The target is a flavodoxin from Bacteroidales, with the sequence: MKRKTFNMLLSAVLCLSICSCSKFTGSKEPLYVGDDITPDTTRCVLVAYFSRSGNTERVAIAIAEHTDGVLYRIERKEPYPDDFKDCASEAKSELNDSIFPALRDTIVDFDKYDVIFVGCPVWWHTAPMPVLSFLKKSGYDFSGKIVVPFCSYANMFPYETLLEIVNATPNSLHPNGFISEEGDTTGIAQWLDDINLKLK

The starting design is a minibinder of 81 residues: MSIIGLRNYVERLQAIVLKFYKYYKEKGADISLEEVVKQFREWVDPIEEYQKNNGDSDEDFYDPEEEREALDKIIKKYLGL

Folding the sequences together gives this model.
């Protein structure tokens, strides 16, 4: 039996089965083909992220440490409620009604950044609306830039969330993104090296 | 039936399930939509139990009752019943 044939059958079984996993992820594989990136140590890097609990922030900080990236926290102008249920309900209404919330901060001189990492939790099986405001409603030009998605998740739909960011920036290059289980930063250095974006 | 641009949470979930169904049909699997929906529905209970045991996790907003309802309606919606 060829290893490729066996691996395809095993992957299909895992996608359809609840039985042996303690966590569920939706897709078990990336939903886009990562672009090849030529090594270049002169790139200016932005690490943009939305985070409520701090798990996505932990991943963003680790990325910035390896890339000398500038951190930018994506925040709504009007903060979400602190209460978990109220926040979840408001986030669902934004998603369902296609509401792009206003953001608190503006990035000065956005055009200087060659690489934009974009990170978020998985809210309601996709990226939170503030991330889409950043990507689609803030007036920034992502064309020709390298846009790299990442997310932190607990149970499901991490690759679908990465795909949402990719599809919001169709004129950018997208190397493979990173999925973190609950903010775990294990493997970030190797991932950044694999996509030719590791500085140190 | 693109997931891109679907903002309604229930419609997005249903589109994801239908993409999995199409994927397995394209790979030649002899599986019905009913069986794919059943397997997704079986994920709901373990995830609900995880949330109960681990407290609120704002890295996964999730509503098990809404998930079950959306999944139960897919067969009717897809087949026009």
């Amino acid at each position: 039996m060829k290893r490729k044939t066996f691996n395809m059958l095993l992957s299909a079984v895992l996608c359809l089965s609840i039985c042996s996993c303690s966590k569920f992820t939706g897709s078990k594989e990336p939903l886009y083909v990562g672009d090849d990136i030529t090594p270049d140590t002169t790139r200016c890097v932005l690490v943009a992220y939305f985070s409520r609990s701090g798990n996505t922030e932990r991943v963003a900080i680790a990325i910035a440490e390896h890339t000398d990236g500038v951190l930018y926290r994506i925040e709504r102008k009007e903060p979400y409620p602190d209460d978990f249920k109220d926040c979840a309900s408001e986030a669902k209404s934004e998603l369902n009604d296609s509401i792009f919330p206003a953001l608190r901060d503006t990035i000065v001189d956005f055009d200087k950044y060659d690489v934009i990492f974009v990170g978020c939790p998985v809210w309601w099986h996709t990226a939170p609306m503030p991330v889409l405001s950043f990507l689609k409603k803030s007036g920034y030009d992502f064309s020709g830039k390298i846009v790299v998605p990442f997310c932190s998740y607990a149970n499901m739909f991490p690759y679908e969330t990465l795909l949402e960011i990719v599809n919001a920036t169709p004129n950018s290059l997208h190397p493979n993104g990173f999925i973190s289980e609950e903010g775990d930063t294990t493997g970030i250095a190797q991932w950044l090296d694999d996509i030719n974006l590791k500085l140190k | 039936m693109s997931i891109i641009g679907l903002r309604n949470y229930v419609e997005r979930l249903q589109a994801i399930v239908l993409k999995f169904y199409k994927y397995y049909k394209e790979k030649g699997a002899d599986i019905s939509l009913e069986e794919v929906v059943k397997q997704f529905r079986e994920w709901v209970d373990p995830i609900e139990e995880y949330q109960k045991n681990n407290g609120d996790s704002d890295e996964d907003f999730y509503d098990p009752e809404e998930e079950r309802e959306a999944l139960d309606k897919i067969i009717k919606k897809y087949l026009g019943l």

The site combines hydrophobic patches, around target Phe84, Trp123 and Trp124 and around Met156 and Phe157, with a polar pocket lined by Ser53, Asn55 and Ser152. The binder meets it with three helices, its N-terminal segment and the loop preceding its third helix. All structures here are predicted, and every binding outcome is inferred from them rather than measured. Each variant is built on and compared with the reference, the best design up to that point.

## Variant 1: W43E

Binder Trp43, in the second helix, rests against target Phe24. The predicted consequence of W43E for complex formation is a large loss. No reliable pose emerges, plausibly because a short, charged side chain is a poor substitute for a broad ring against a hydrophobic partner. The starting design remains the reference.

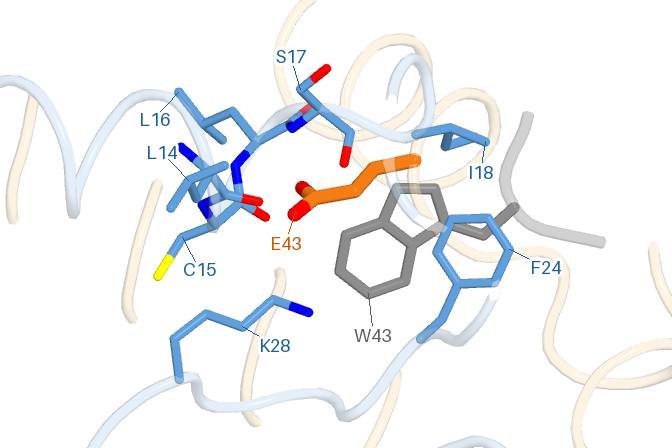
W43E laid onto the reference pose, with the old side chain gray, the new one orange, and target residues, including Phe24 and Lys28, blue. Throughout, dashed lines are the polar contacts of just the one model drawn; the description keeps to bonds found in a majority of the models.

## Variant 2: K19Q

Consider K19Q, at a first-helix lysine with no consistent target contact. Relative to the reference, predicted affinity is raised, and the substitution is carried forward. Gln19 also lacks a steady partner, so its contacts do not explain the gain. Elsewhere, binder Ile3 and Arg7 reach target Glu160 and Leu132, while binder Asp58 loses its salt bridge to target Arg52.

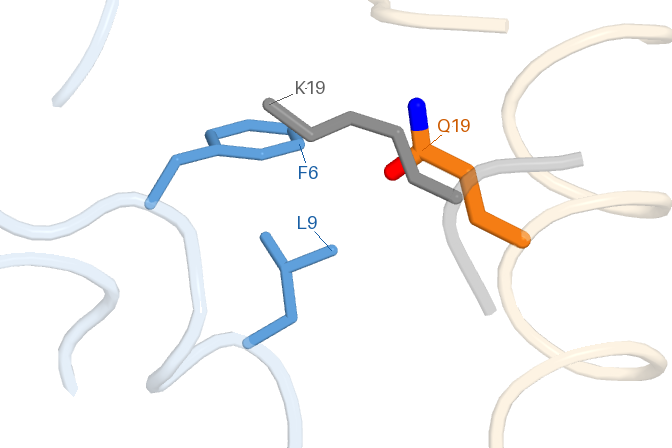
K19Q, shown with target Phe6 and Leu9.

## Variant 3: Y23L

Binder Tyr23, a turn further along, likewise has no persistent partner in the reference. Given Y23L, the variant is expected to fall far short of the reference in binding. It cannot be placed on the target with confidence. The ring may support the binder's fold or a fleeting interaction, but the contacts leave the cause open.

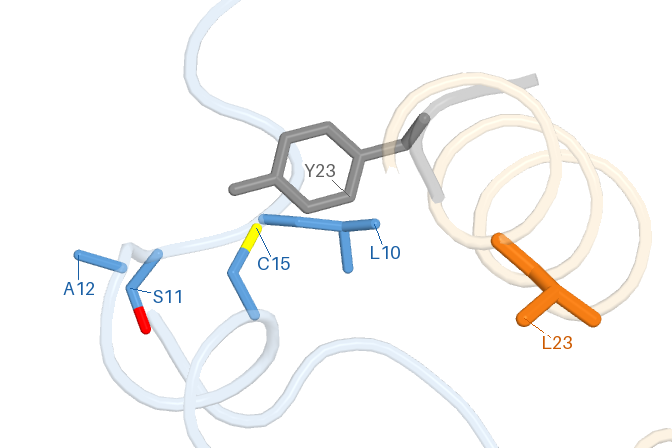
Y23L laid onto the reference pose, with target Leu10, Ser11, Ala12 and Cys15.

## Variant 4: F61M and Y62F

In the binder's loop, Phe61 lies among target Phe84, Cys87, Ala88, Ala91, Trp123 and Trp124, and Tyr62 touches target His125 and Met156. The computed effect of F61M with Y62F is a gain in binding, and both enter the reference. Met61 covers much of the same patch and forms a backbone hydrogen bond with target Trp124, while Phe62 keeps target Met156. Both side chains appear suited to these nonpolar partners, though neither can be credited alone.

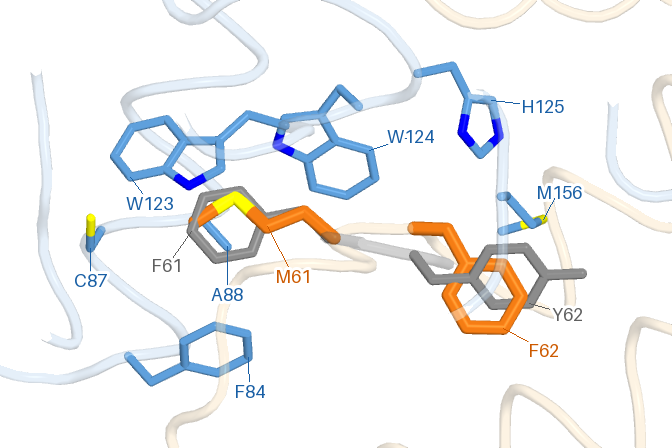
F61M and Y62F, with target Phe84, Trp123, Trp124, His125 and Met156.

## Variant 5: W43Y and E59K

Binder Trp43 now lies along target Lys23, Phe24 and Thr25, and binder Glu59 hydrogen-bonds to target Asn55 and Ser152. With W43Y and E59K, modelled affinity is sharply lowered. The pose shifts, Tyr43 stays against target Phe24, and Lys59 touches target Ala154 and Glu182 without the former hydrogen bonds. The polar pocket may accommodate a long, positive side chain poorly, although the smaller ring at 43 could also contribute.

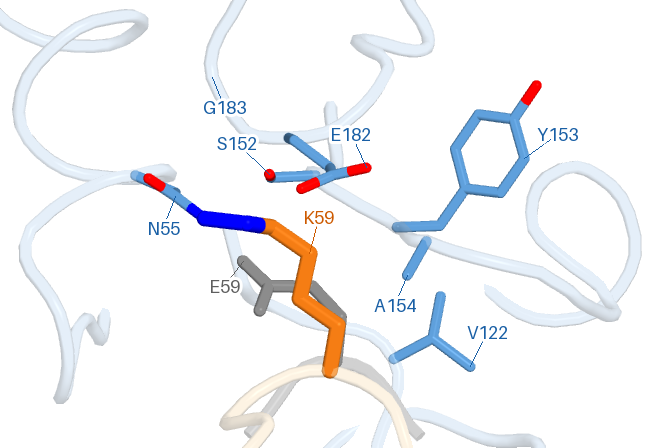
E59K, with target Asn55, Ser152, Ala154 and Glu182.

## Variant 6: E59H and F62S

Binder Glu59 occupies the polar pocket, and Phe62 leans on target Met156. Given E59H and F62S, the variant is expected to bind much less well than the reference. No dependable complex is obtained. Histidine may fit the pocket badly, and serine removes a hydrophobic ring, but the two effects cannot be separated.

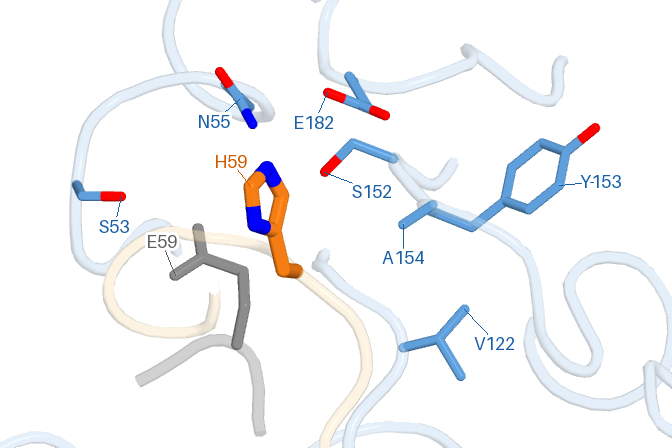
E59H, with target Ser53, Asn55, Ser152 and Tyr153.

## Variant 7: F62M

F62M changes only the binder ring that contacts target Met156. The predicted result for complex formation is a large loss, again without a trustworthy pose. Since tyrosine and phenylalanine both support a modelled complex, position 62 seems to need a flat, rigid aromatic group, with hydrophobicity alone insufficient.

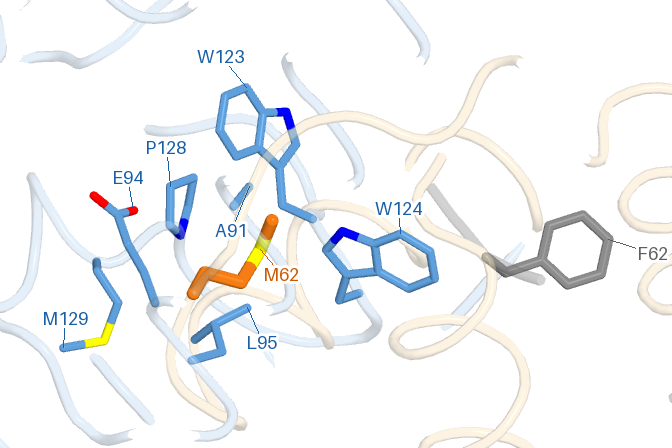
F62M laid onto the reference pose, with target Leu95, Trp123 and Trp124.

## Variant 8: I16V

Consider I16V, which shortens a first-helix side chain lying against target Phe157 and Glu160. Predicted affinity is lowered relative to the reference. Val16 keeps both partners but, with one carbon fewer, probably fills the space less completely. Farther away, binder Asp56 loses contact with target Phe84.

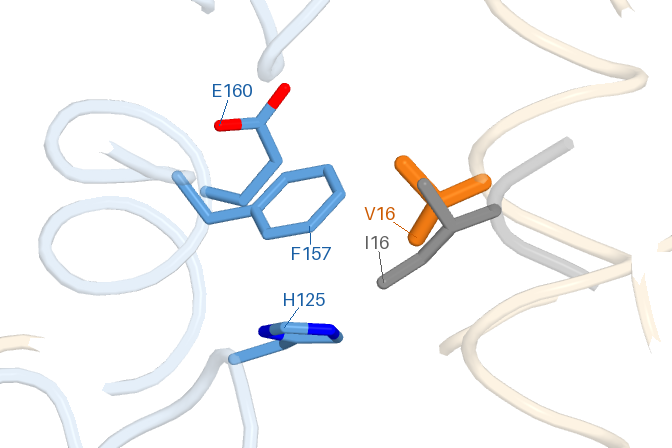
I16V, with target His125, Phe157 and Glu160.

## Variant 9: I16L, W43F and Y50K

Binder Ile16 touches target Phe157 and Glu160, Trp43 covers target Lys23 to Thr25, and second-helix Tyr50 meets target Ala154 and hydrogen-bonds to Glu182. Given I16L, W43F and Y50K, binding is expected to fall far below that of the reference. Lys50 forms a salt bridge with target Glu182 and Phe43 keeps the same partners, but Leu16 loses target Glu160. The new charge pair apparently cannot offset poorer packing, though no single substitution can be blamed.

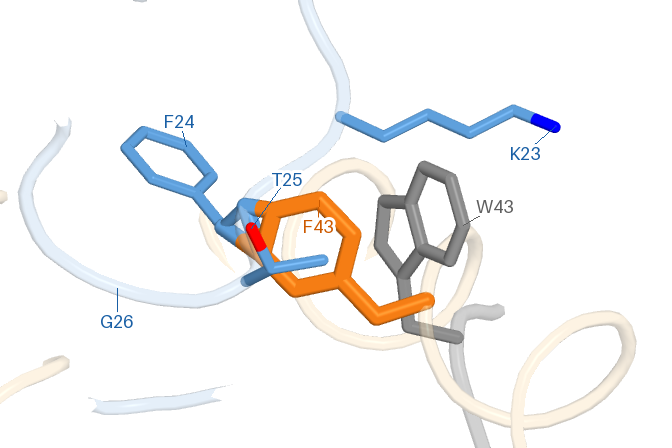
W43F, with target Lys23, Phe24, Thr25 and Gly26.

## Variant 10: F20I, F40E and D58V

On the binder's first two helices, Phe20 and Phe40 both touch target Phe24, and Phe40 also reaches target Phe157. Binder Asp58 hydrogen-bonds to target Ser53 and Trp123. The computed consequence of F20I, F40E and D58V is a severe loss of binding. No convincing pose remains. Charge in a hydrophobic cluster, a branched side chain at 20 and lost hydrogen bonding at 58 are all possible causes.

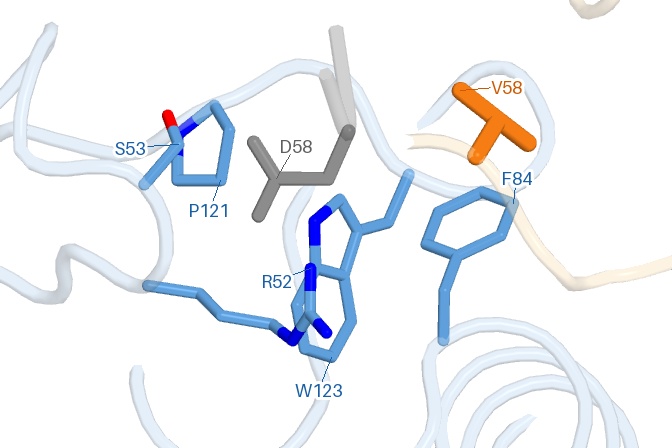
D58V laid onto the reference pose, with target Arg52, Ser53 and Trp123.

## Variant 11: F20R

Consider F20R, which replaces the binder ring lying on target Phe24 and Gly26. Predicted affinity is raised, and this variant becomes the reference. In a shifted pose, Arg20 forms a salt bridge with target Glu160, hydrogen-bonds to the backbone of target Glu29 and Pro30, and rests on Leu31. Arginine probably suits this mixed surface because its aliphatic stem can pack while its charged tip reaches several acceptors. Binder Ser2 and Ile3 also gain hydrogen bonds to target Glu164.

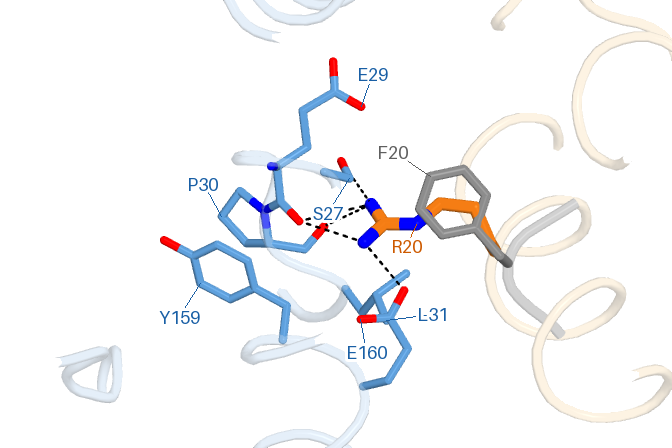
F20R, with the earlier binder laid onto the new pose beside target Glu29, Pro30, Leu31 and Glu160.

## Variant 12: M61F

Binder Met61 sits among target Phe84, Cys87, Ala88, Trp123 and Trp124. Given M61F, the variant is expected to roughly equal the reference in binding, and methionine stays. The restored ring adds contact with target Ala91, and its backbone gains a hydrogen bond to target Val122. The patch appears to accept either large hydrophobic side chain.

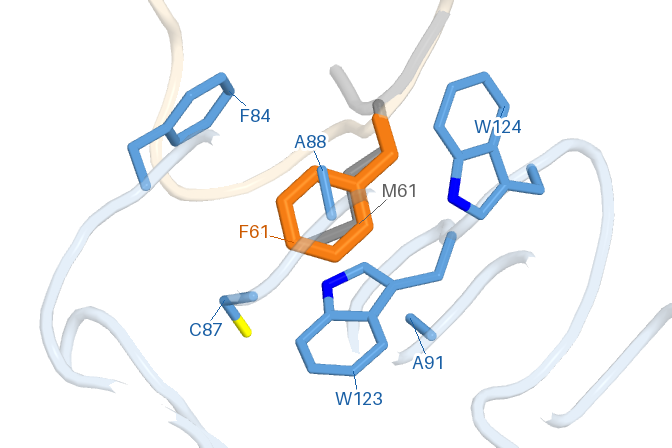
M61F, with target Phe84, Ala91, Trp123 and Trp124.

## Variant 13: Y24F, D30G and F40M

Binder Tyr24, in the first helix, hydrogen-bonds to target Glu29, loop residue Asp30 has no regular partner, and Phe40 contacts target Phe157. The predicted effect of Y24F, D30G and F40M on complex formation is a loss. Phe24 of the binder still touches target Glu29 but lacks the bonding hydroxyl, Met40 only grazes target Phe157, and Gly30 stays unengaged. Binder Arg20 also loses both hydrogen bonds to the target backbone. Several modest defects may be accumulating.

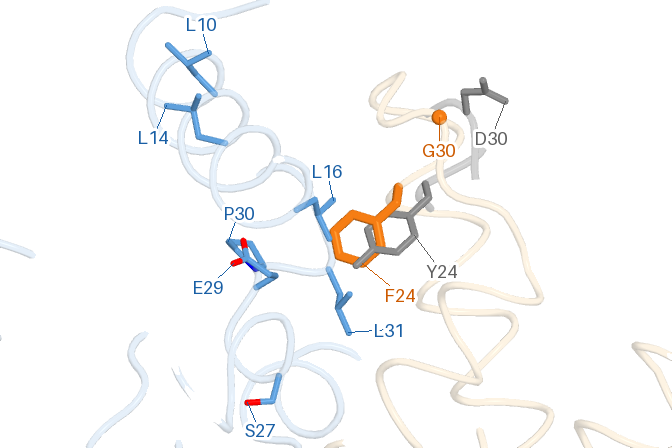
Y24F and D30G, with target Ser27, Glu29, Pro30 and Leu31.

## Variant 14: L6N

Consider L6N, at an N-terminal binder residue that only brushes target Leu95, Asn96 and Ser98. Modelled affinity is neither appreciably raised nor lowered, and leucine is retained. Asn6 hydrogen-bonds to target Ser98 through its backbone, which suggests that the side chain matters little here.

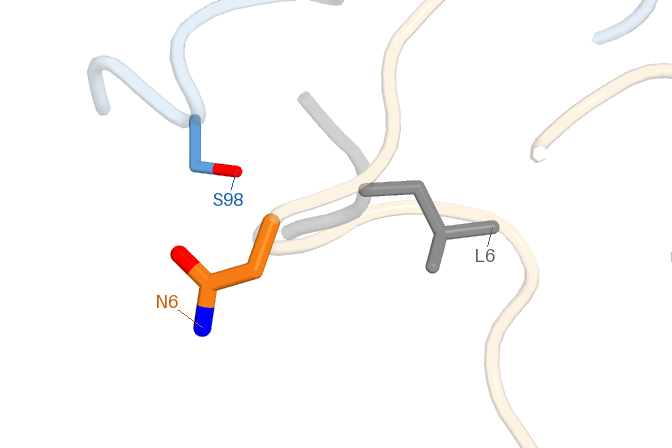
L6N, with target Ser98.

## Variant 15: S2K and D60Y

Binder Ser2 hydrogen-bonds to target Glu164, and loop residue Asp60 touches target Ala154. Given S2K and D60Y, the variant is expected to fall short of the reference in binding. Tyr60 adds a hydrogen bond to target Glu182, but Lys2 finds no lasting partner, and binder Ile3 loses its own bond to target Glu164. A loosened N-terminus may outweigh the new bond, although neither substitution is tested alone.

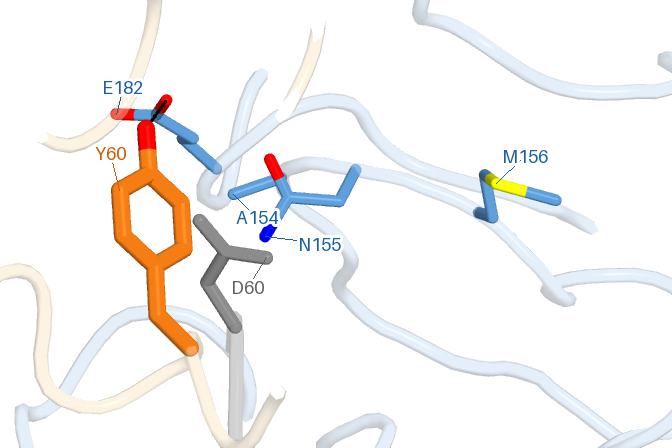
D60Y, with target Ala154, Asn155, Met156 and Glu182.

## Variant 16: D56P, E59S and M61F

In the binder's loop, Asp56 touches target Phe84 and pairs with Lys85, Glu59 hydrogen-bonds to target Ser53 and Asn55, and Met61 fills the aromatic patch. The computed consequence of D56P, E59S and M61F is a gain in binding, and all three are kept. The pose shifts, with Pro56 on target Phe84, Ser59 bonded to target Asn55, and Phe61 pairing its backbone with target Val122 and Trp124. Binder Leu13 and Ile16 gain contact with target Phe157. Because M61F alone makes little difference, the gain probably involves the other substitutions: proline may stiffen the loop, while serine keeps a hydrogen bond without burying a charge.

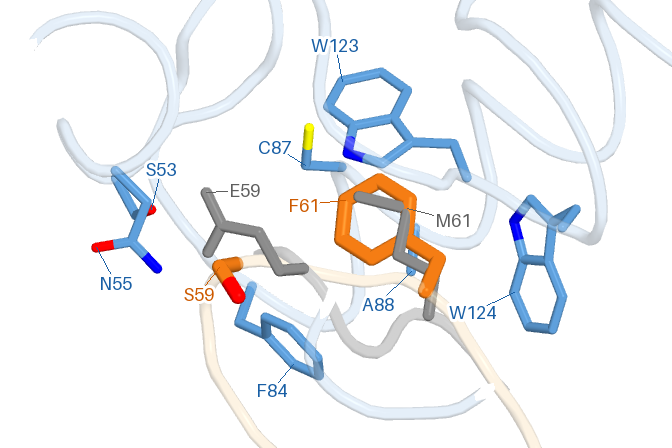
M61F and E59S, with target Ser53, Asn55, Phe84, Trp123 and Trp124.

## Variant 17: R12V and G28A

Binder Arg12, in the first helix, lies against target Leu95 and hydrogen-bonds to Asn96, whereas loop residue Gly28 has no stable contact. With R12V and G28A, predicted affinity is greatly lowered, and the reference stands. Val12 keeps only target Leu95, Ala28 gains no partner, and a shift in pose draws binder Leu13 and Ile16 off target Phe157. Arginine's polar reach may help position the helix, although replacing a flexible glycine could also strain the loop.

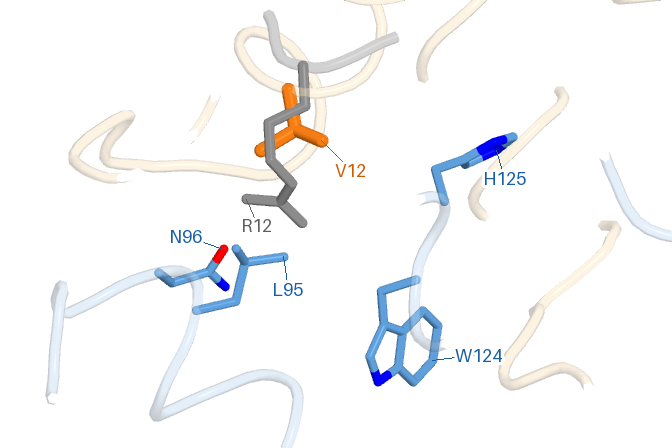
R12V, with target Leu95, Asn96, Trp124 and His125.

## The resulting design and what the predictions favor

The best design is variant 16, which is predicted to bind far better than the start. It carries K19Q, F20R, D56P, E59S and Y62F, with position 61 returned to phenylalanine.

Its sequence is: MSIIGLRNYVERLQAIVLQRYKYYKEKGADISLEEVVKQFREWVDPIEEYQKNNGPSDSDFFDPEEEREALDKIIKKYLGL

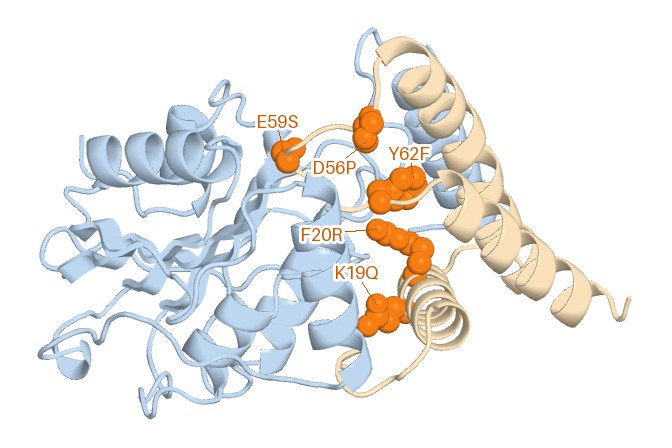
The final complex, with the target pale blue, the binder pale orange, and side chains that differ from the start as orange spheres.

The predictions favor a binder loop that presents a large hydrophobic side chain at 61, phenylalanine or methionine, to target Phe84, Trp123 and Trp124, and an aromatic ring at 62 to target Met156. Proline at 56 and a small hydrogen-bonding residue at 59 are favored in combination with Phe61.

On the helices, they favor isoleucine at 16 against target Phe157, arginine at 20 to reach target Glu160 and the nearby backbone, and tryptophan at 43 beside target Thr25. Glutamine at 19 and tyrosine at 23 are also preferred, and in the final pose they touch target Leu163 and Pro30 to Tyr32, respectively. Support for keeping binder Ser2, Arg12, Tyr24, Phe40 and Tyr50 is less direct, since it comes only from combined substitutions.

Predicted binding suffers when the ring at 23, 43 or 62 is removed or the side chain at 16 is shortened. Lysine or histidine at 59 and glutamate at 40 appear only in poorly ranked combinations, and are best treated with caution.